# A minibinder against a DUF4249 domain-containing protein from Myroides

The site on this target, a DUF4249 domain-containing protein from Myroides, posed a problem of mixed chemistry. Aromatic and aliphatic side chains lay among several acidic residues and an arginine, so a binder had to cover nonpolar surface while accommodating the charges beside it. Nothing was measured in the laboratory: all structures and effects on binding were a model's predictions.

Target sequence: MKALSYIALLLTLSLTSCTEVIDIDLPTAEPHLVVEGNLDFNKIGATDTVFIRLSLTTDYFNLEIPPVNNAVVRISDKQGNQFLLNELGQTGRYYSTEIAKPTEGDTFKLQIEYDNDLYEATETYTSSPEILEIAQKREKYFDTDYYVIRVYYQDIPRPNQNLNYYYLHYQYEKKAPQPRVLSNEYAKGNRMESLYIIDEDAVPGEKVEIELAQISRNYHDFAMSFFDAIGNGGGPFQVPSGQIIGNVKNQTTPKKEALGYFRVIEKQTATHTIYEQPKA

Starting binder sequence: MSEELREQAEFLLSLDLDEVDAILERAGGPEINEAQRALARVRIEKVFREAKEASPEDAERVERFKAAAARLGLYRKILTLLYRHMVAQEARRR

This is the structural model for those sequences.
């Protein structure tokens, strides 16, 4: 009789320990335009295809990002040239092959007509330094020996600018990409360094694709918020970049803010092939 | 999974994310540099990968941790805490 009462009490406690189902009230916020405006020019080479991706914010639990189709997307330069971007199918990606590589200080305006609103952003092209060296070294940290890639480039101070800001992007084969943003705060006027640590299982003969660009302070600050997400390239755990206010402004309805960023940069690319080295 | 990686996984997954700022403020120490942060970044990815492979229960814990840390904007602070934990762990082995 007492043993049965204890069992009933334990079962009752188990049932009462079942926490409430959290009834998550989904946000009722209206969708916002998300702009991925990467006007990226190669440091070496001819005119590039540029892409602008337009989408809408979604609820946290939605698996698909809705494209913005049939928007009117234009880029103009200070000379008055206008470029209409064409949508690639119904993908929300808008492109042009006609925008010539700019020179230092050239400005560009992005204009997007969508849902009876006009969105605008303006950015200035800044050239970037060349990559001086890509070095590979085996370095032991604590219990583990790593392949470490170091990218070196020259910081060149600019007038009217306290700090310079840089973007690097590492792509090891088919693995998740690893973006970086850096400043010259501790290396003004000196040789800059970015490092990429590869897990101990790096394979000689495999390749790391590397991108370097100089960027604006505003893009650096935007990218810091975006690149801070855990697992940014490593699986289903992602913070959508479309939750961060950038430089795109709704000129028609200012309180209906756009998200994302319109960048105008010069990118330099390089490929590093991993070679076998003795452990450190 | 090695004992070191398991200890690091338990350290991370047991963090009270609401206390991270308070923990860092009380500790006070110097900011980690870019090389130290890069190392912590590689380690956290390996720790979470191996924890997820170890059991379905740990896989769920990792995903909840990642979601909460991202929502609270704690990634860089968590890398600092992990790096300091690794230093302390190394000091105990010597």

The starting design was a helical minibinder of 94 residues. Its helix 3 lay against the target's strands and an acidic loop, while helix 5 reached from the target's D228 to its F142. Each design was built on and compared with the baseline, the best design up to that point.

## Binder helices 4 and 5

The first replacement was I to V at position 78, in helix 5, where the isoleucine had no lasting contact with the target. The design was predicted to bind about as well as the baseline and was not kept. The valine made no lasting contact either, which suggested that the missing methyl group had contributed little to the interface.

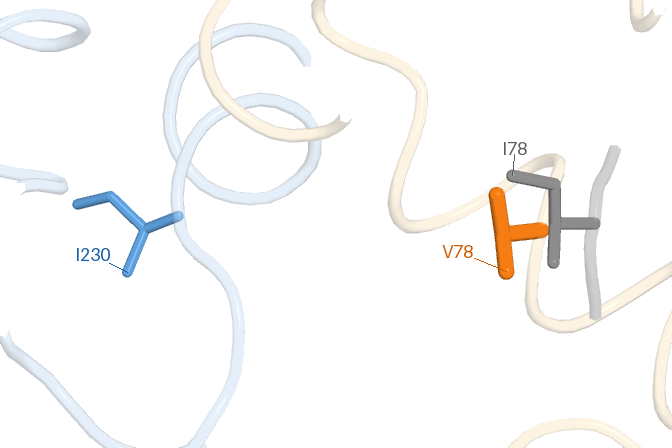
I to V at binder position 78, with the old side chain in gray, the new one in orange and the target's I230 in blue. Here and below, any dashes link polar atoms that lie close in one sampled model; the text follows the consensus of the predictions, so the two can differ.

Next came A to R at position 59, in helix 4, where the alanine sat away from the target. By the model, binding was about as likely as before, so the alanine stayed. The binder's E45 gained a hydrogen bond to the target's Q178, but the arginine itself found no partner, probably because none was within reach.

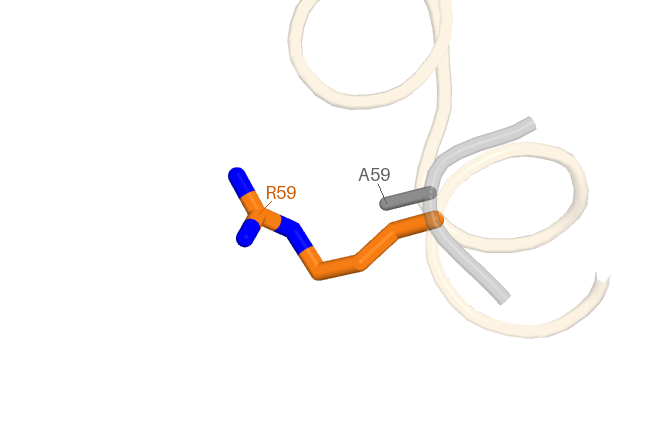
A to R at binder position 59, with no target residue near enough to be drawn.

Y to F at position 75 removed the hydroxyl from a helix 5 residue that rested against the target's D228, A229 and I230. Predicted binding was essentially unchanged, and the baseline stood. Phenylalanine met the same residues, so the hydroxyl appeared dispensable.

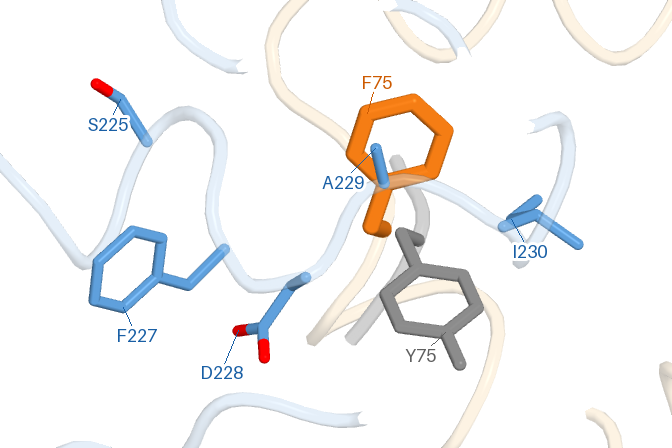
Y to F at binder position 75, beside the target's S225, F227, D228, A229 and I230.

## The target's strands and acidic loop

In helix 3, E to Y at position 34 replaced a glutamate that only grazed the target's L182 and L195. This design was less likely to bind, by the model, and was dropped. It could not be placed reliably on the target, so its contacts offered no explanation. One possibility was that a bulky, neutral ring suited the surroundings of the target's R180 less well than a flexible acid.

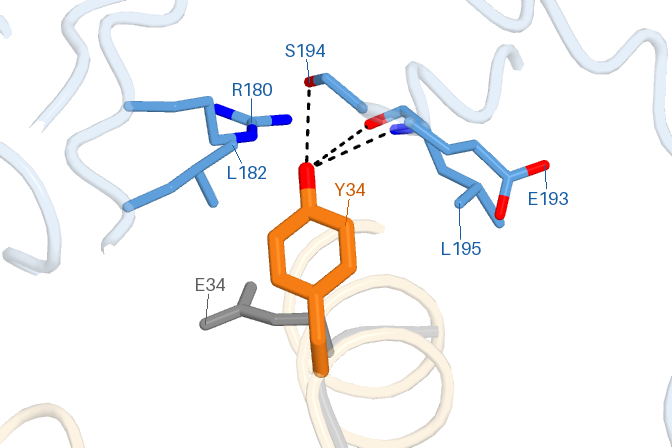
E to Y at binder position 34, with the target's R180, L182, E193, S194 and L195.

Farther along that helix, K to Y at position 46 exchanged a lysine that formed a salt bridge with the target's E200. The model predicted far worse binding, and the lysine was retained. No dependable arrangement of the complex emerged. Tyrosine carries no positive charge, so the likely cause was the loss of attraction to the acidic loop, perhaps compounded by the ring's bulk.

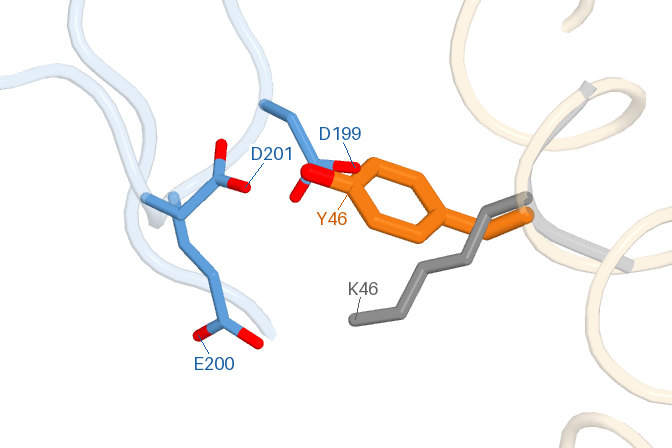
K to Y at binder position 46, laid onto the earlier design's pose near the target's D199, E200 and D201.

## The surface from D228 to F237 on the target

Y to L at position 75 put an aliphatic side chain where the binder's tyrosine had lain against the target's D228, A229 and I230. The design was about as likely to bind as the baseline, by the model, and was not adopted. Leucine touched the target's A229 and F237. Elsewhere, the binder's E34 gained a hydrogen bond to the target's S194, and its I44 and F65 met the target's P236 and F237, respectively. Together with the phenylalanine result, this suggested that position 75 accepted different large hydrophobic side chains, aromatic or not.

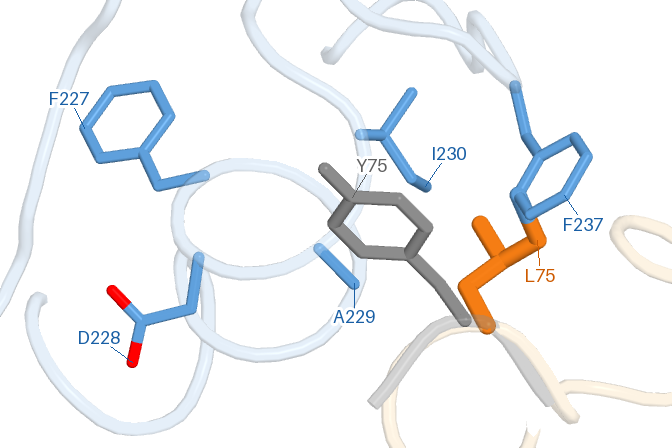
Y to L at binder position 75, among the target's F227, D228, A229, I230 and F237.

E to D at position 63 shortened a helix 4 glutamate that brushed the target's F237. Binding was predicted to be much the same, leaving the baseline in place. The aspartate had no persistent contact, although the binder's I44 and F65 now leaned on the target's F237, and its F48 on the target's P236. Again, extra packing on this loop brought no evident benefit.

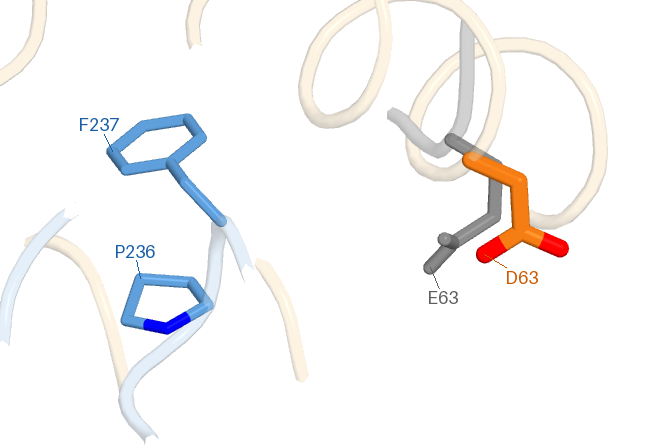
E to D at binder position 63, near the target's P236 and F237.

The replacement I to L at position 44 moved the branch point of a helix 3 side chain that did not consistently reach the target in the baseline. The model found binding neither clearly more nor less likely, and isoleucine remained. Leucine also failed to engage the target, which probably explained the indifference.

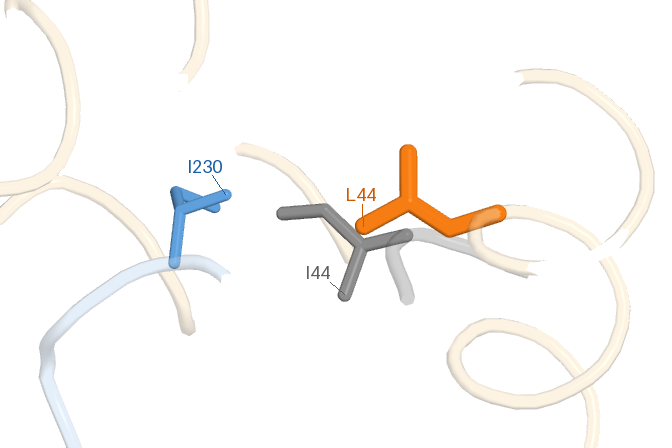
I to L at binder position 44, with the target's I230.

One design combined L to R at position 72, in helix 4, with R to P at position 76, in helix 5. The leucine had no regular target contact, whereas R76 lay against the target's M224 and D228 and formed a salt bridge with the latter. The pair was predicted to bind worse and was discarded. The binder shifted: R72 found no partner, P76 touched the target's D228 without a salt bridge, and K66 left the target's F237. Losing the charge pair and putting proline in a helix were plausible causes, but neither replacement was tested alone.

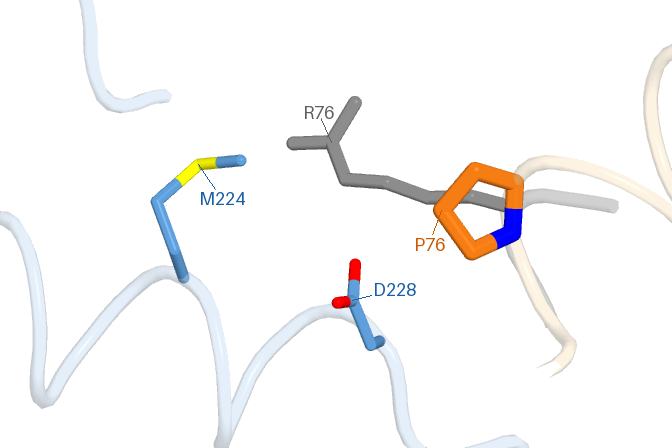
R to P at binder position 76, facing the target's M224 and D228.

## The target's aromatic patch and D143

In helix 1, E to D at position 4 altered a glutamate that sat close to another negative charge, the target's D143. This made no real difference to predicted binding and was not carried forward. The binder's L39 gained contact with the target's I197, while its K66 lost the target's F237. The aspartate remained near D143, so any repulsion presumably persisted.

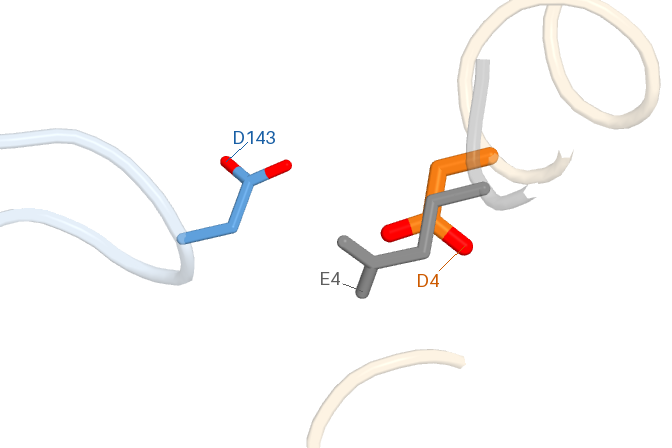
E to D at binder position 4, near the target's D143.

L to E at position 39 changed a helix 3 leucine that nestled against the target's Y141, F142 and Y146. By the model, the design was far less likely to bind, and the baseline was kept. The binder had no convincing placement on the target. A carboxylate is costly to strip of water, and these aromatic rings probably offered little in return for the lost hydrophobic packing.

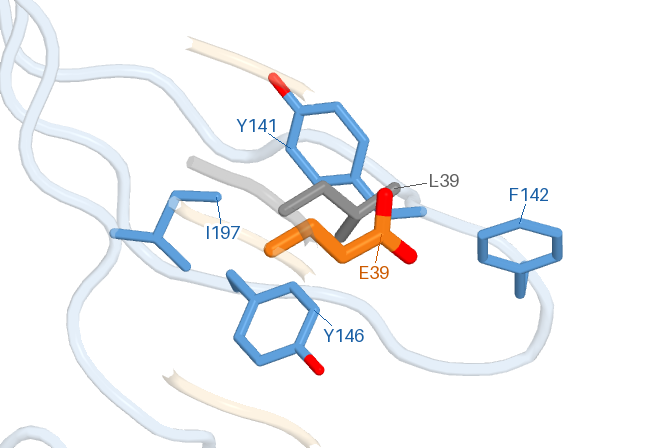
L to E at binder position 39, with the target's Y141, F142, Y146 and I197.

Near the end of helix 5, R to S at position 93 removed an arginine in marginal contact with the target's D143. Predicted binding stayed about level, so the serine was not retained. It made no stable contact, and the binder moved, bringing its E45 against the target's N232 and taking its K66 off F237. The arginine had apparently gained little from the nearby acid.

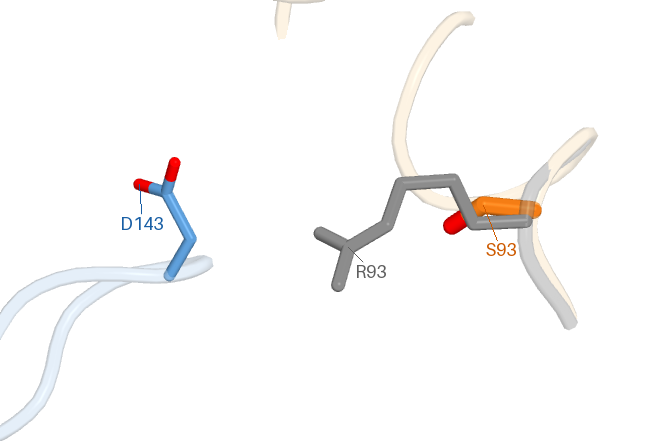
R to S at binder position 93, with the target's D143.

## The contact faces of binder helices 3 and 5

K to R at position 46 changed the basic side chain that paired with the target's E200. This design was predicted to bind better and became the baseline. The arginine formed salt bridges with both D199 and E200 on the target, and the binder's L39 gained contact with the target's I197. Arginine's longer reach and broad guanidinium group probably suited the neighboring acids. Set beside the tyrosine result, this pointed to a need for positive charge rather than size alone.

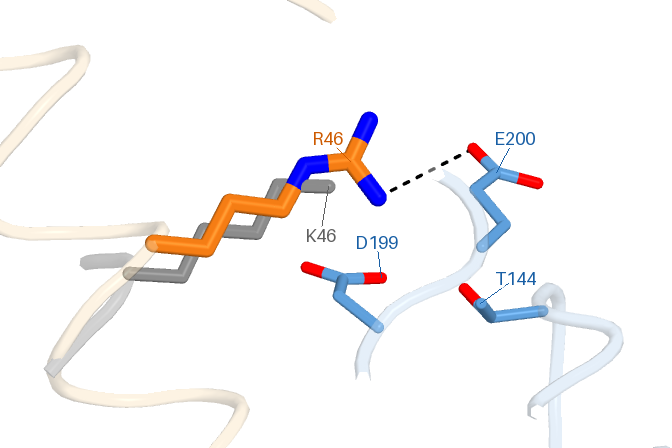
K to R at binder position 46, beside the target's T144, D199 and E200.

With R46 in place, the next design combined A to D at position 38, in helix 3, and V to A at position 87, in helix 5. A38 had rested on the target's I197, and V87 on its F142. Binding became more likely, by the model, and both replacements entered the baseline.

D38 still lay against the target's I197, but also hydrogen-bonded to its backbone and formed a salt bridge with the target's R180. A87 kept contact with F142. The binder's E34 now met the target's S194 and hydrogen-bonded to the L195 backbone, and the binder's R41 did likewise with the I197 backbone. Meanwhile, L39 lost the target's I197, and R46 lost its bridge to D199. The new polar network seemed the likelier source of the gain, although no design separated the two replacements.

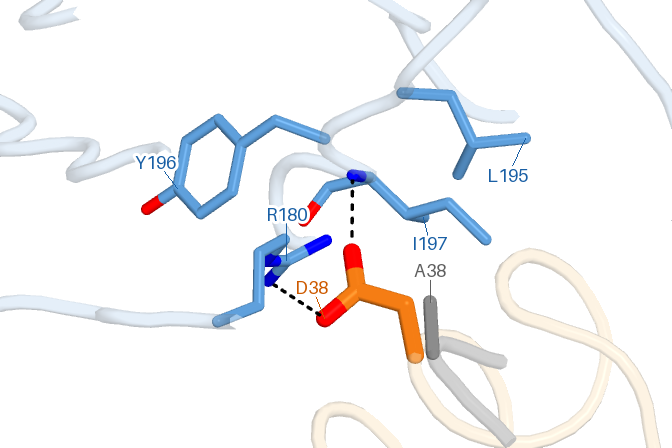
A to D at binder position 38, with the target's R180, L195, Y196 and I197.

On this baseline, L to E at position 39 was tried again, with the leucine still set against the target's Y141, F142 and Y146. The design was predicted to bind far worse and was set aside. This time the glutamate could be placed, touching Y141 and F142 and hydrogen-bonding to Y146, but the binder shifted and its R49 lost the salt bridge to the target's D199. A hydrogen bond apparently could not repay the cost of putting a charge against the aromatic patch.

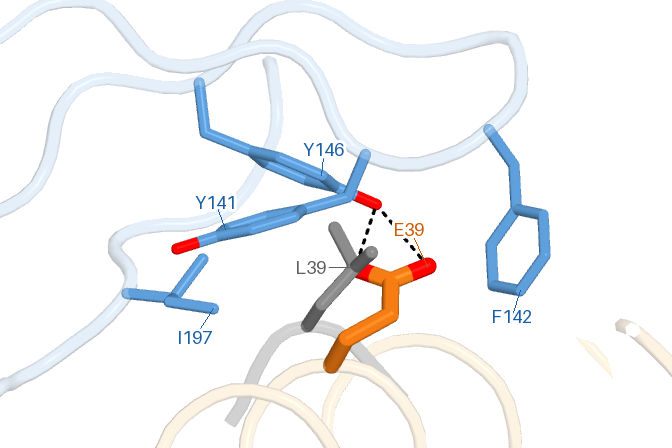
L to E at binder position 39, beside the target's Y141, F142, Y146 and I197.

## The whole interface

The best design carried K to R at position 46, A to D at position 38 and V to A at position 87. It was predicted to bind far better than the starting design, and its interface was modelled with confidence.

Final binder sequence: MSEELREQAEFLLSLDLDEVDAILERAGGPEINEAQRDLARVRIERVFREAKEASPEDAERVERFKAAAARLGLYRKILTLLYRHMAAQEARRR

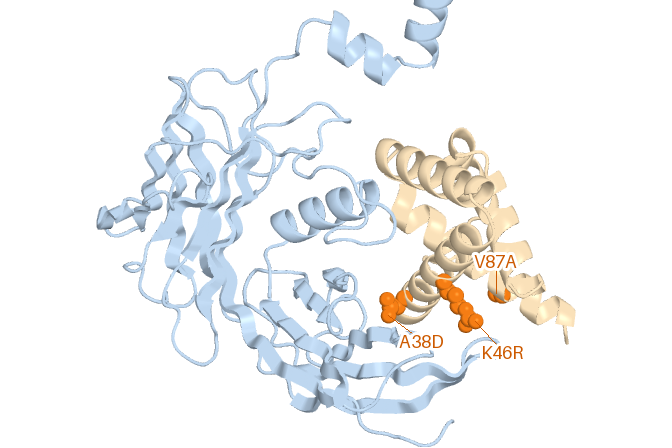
The final complex, with the target in pale blue, the binder in pale orange and the side chains that differ from the start as orange spheres.

The predictions favored a binder whose helix 3 matched each part of the site in turn. Position 39 called for a hydrophobic side chain such as leucine against the target's Y141, F142 and Y146, with the binder's A35 and V42 packing alongside. Position 46 called for a positive charge near the target's E200, with arginine preferred to lysine, while the binder's R49 paired with D199. In the best design, acids at positions 34 and 38 paired with the target's R180 and hydrogen-bonded to its strand backbone, though D38 was only assessed together with A87.

On helix 5, the binder's R76 paired with the target's D228, and position 75 tolerated tyrosine, phenylalanine or leucine. The binder's Y83, M86, A87 and E90 gathered around the target's F142. Replacements at peripheral positions left predicted binding about where it was, even when contacts with the target's F237 came or went.

The predictions argued against an acid at position 39, tyrosine at position 34 or 46, and the combination of arginine at 72 with proline at 76. They favored keeping nonpolar cover on the aromatic patch and offering opposite charges to the target's R180, D199 and E200.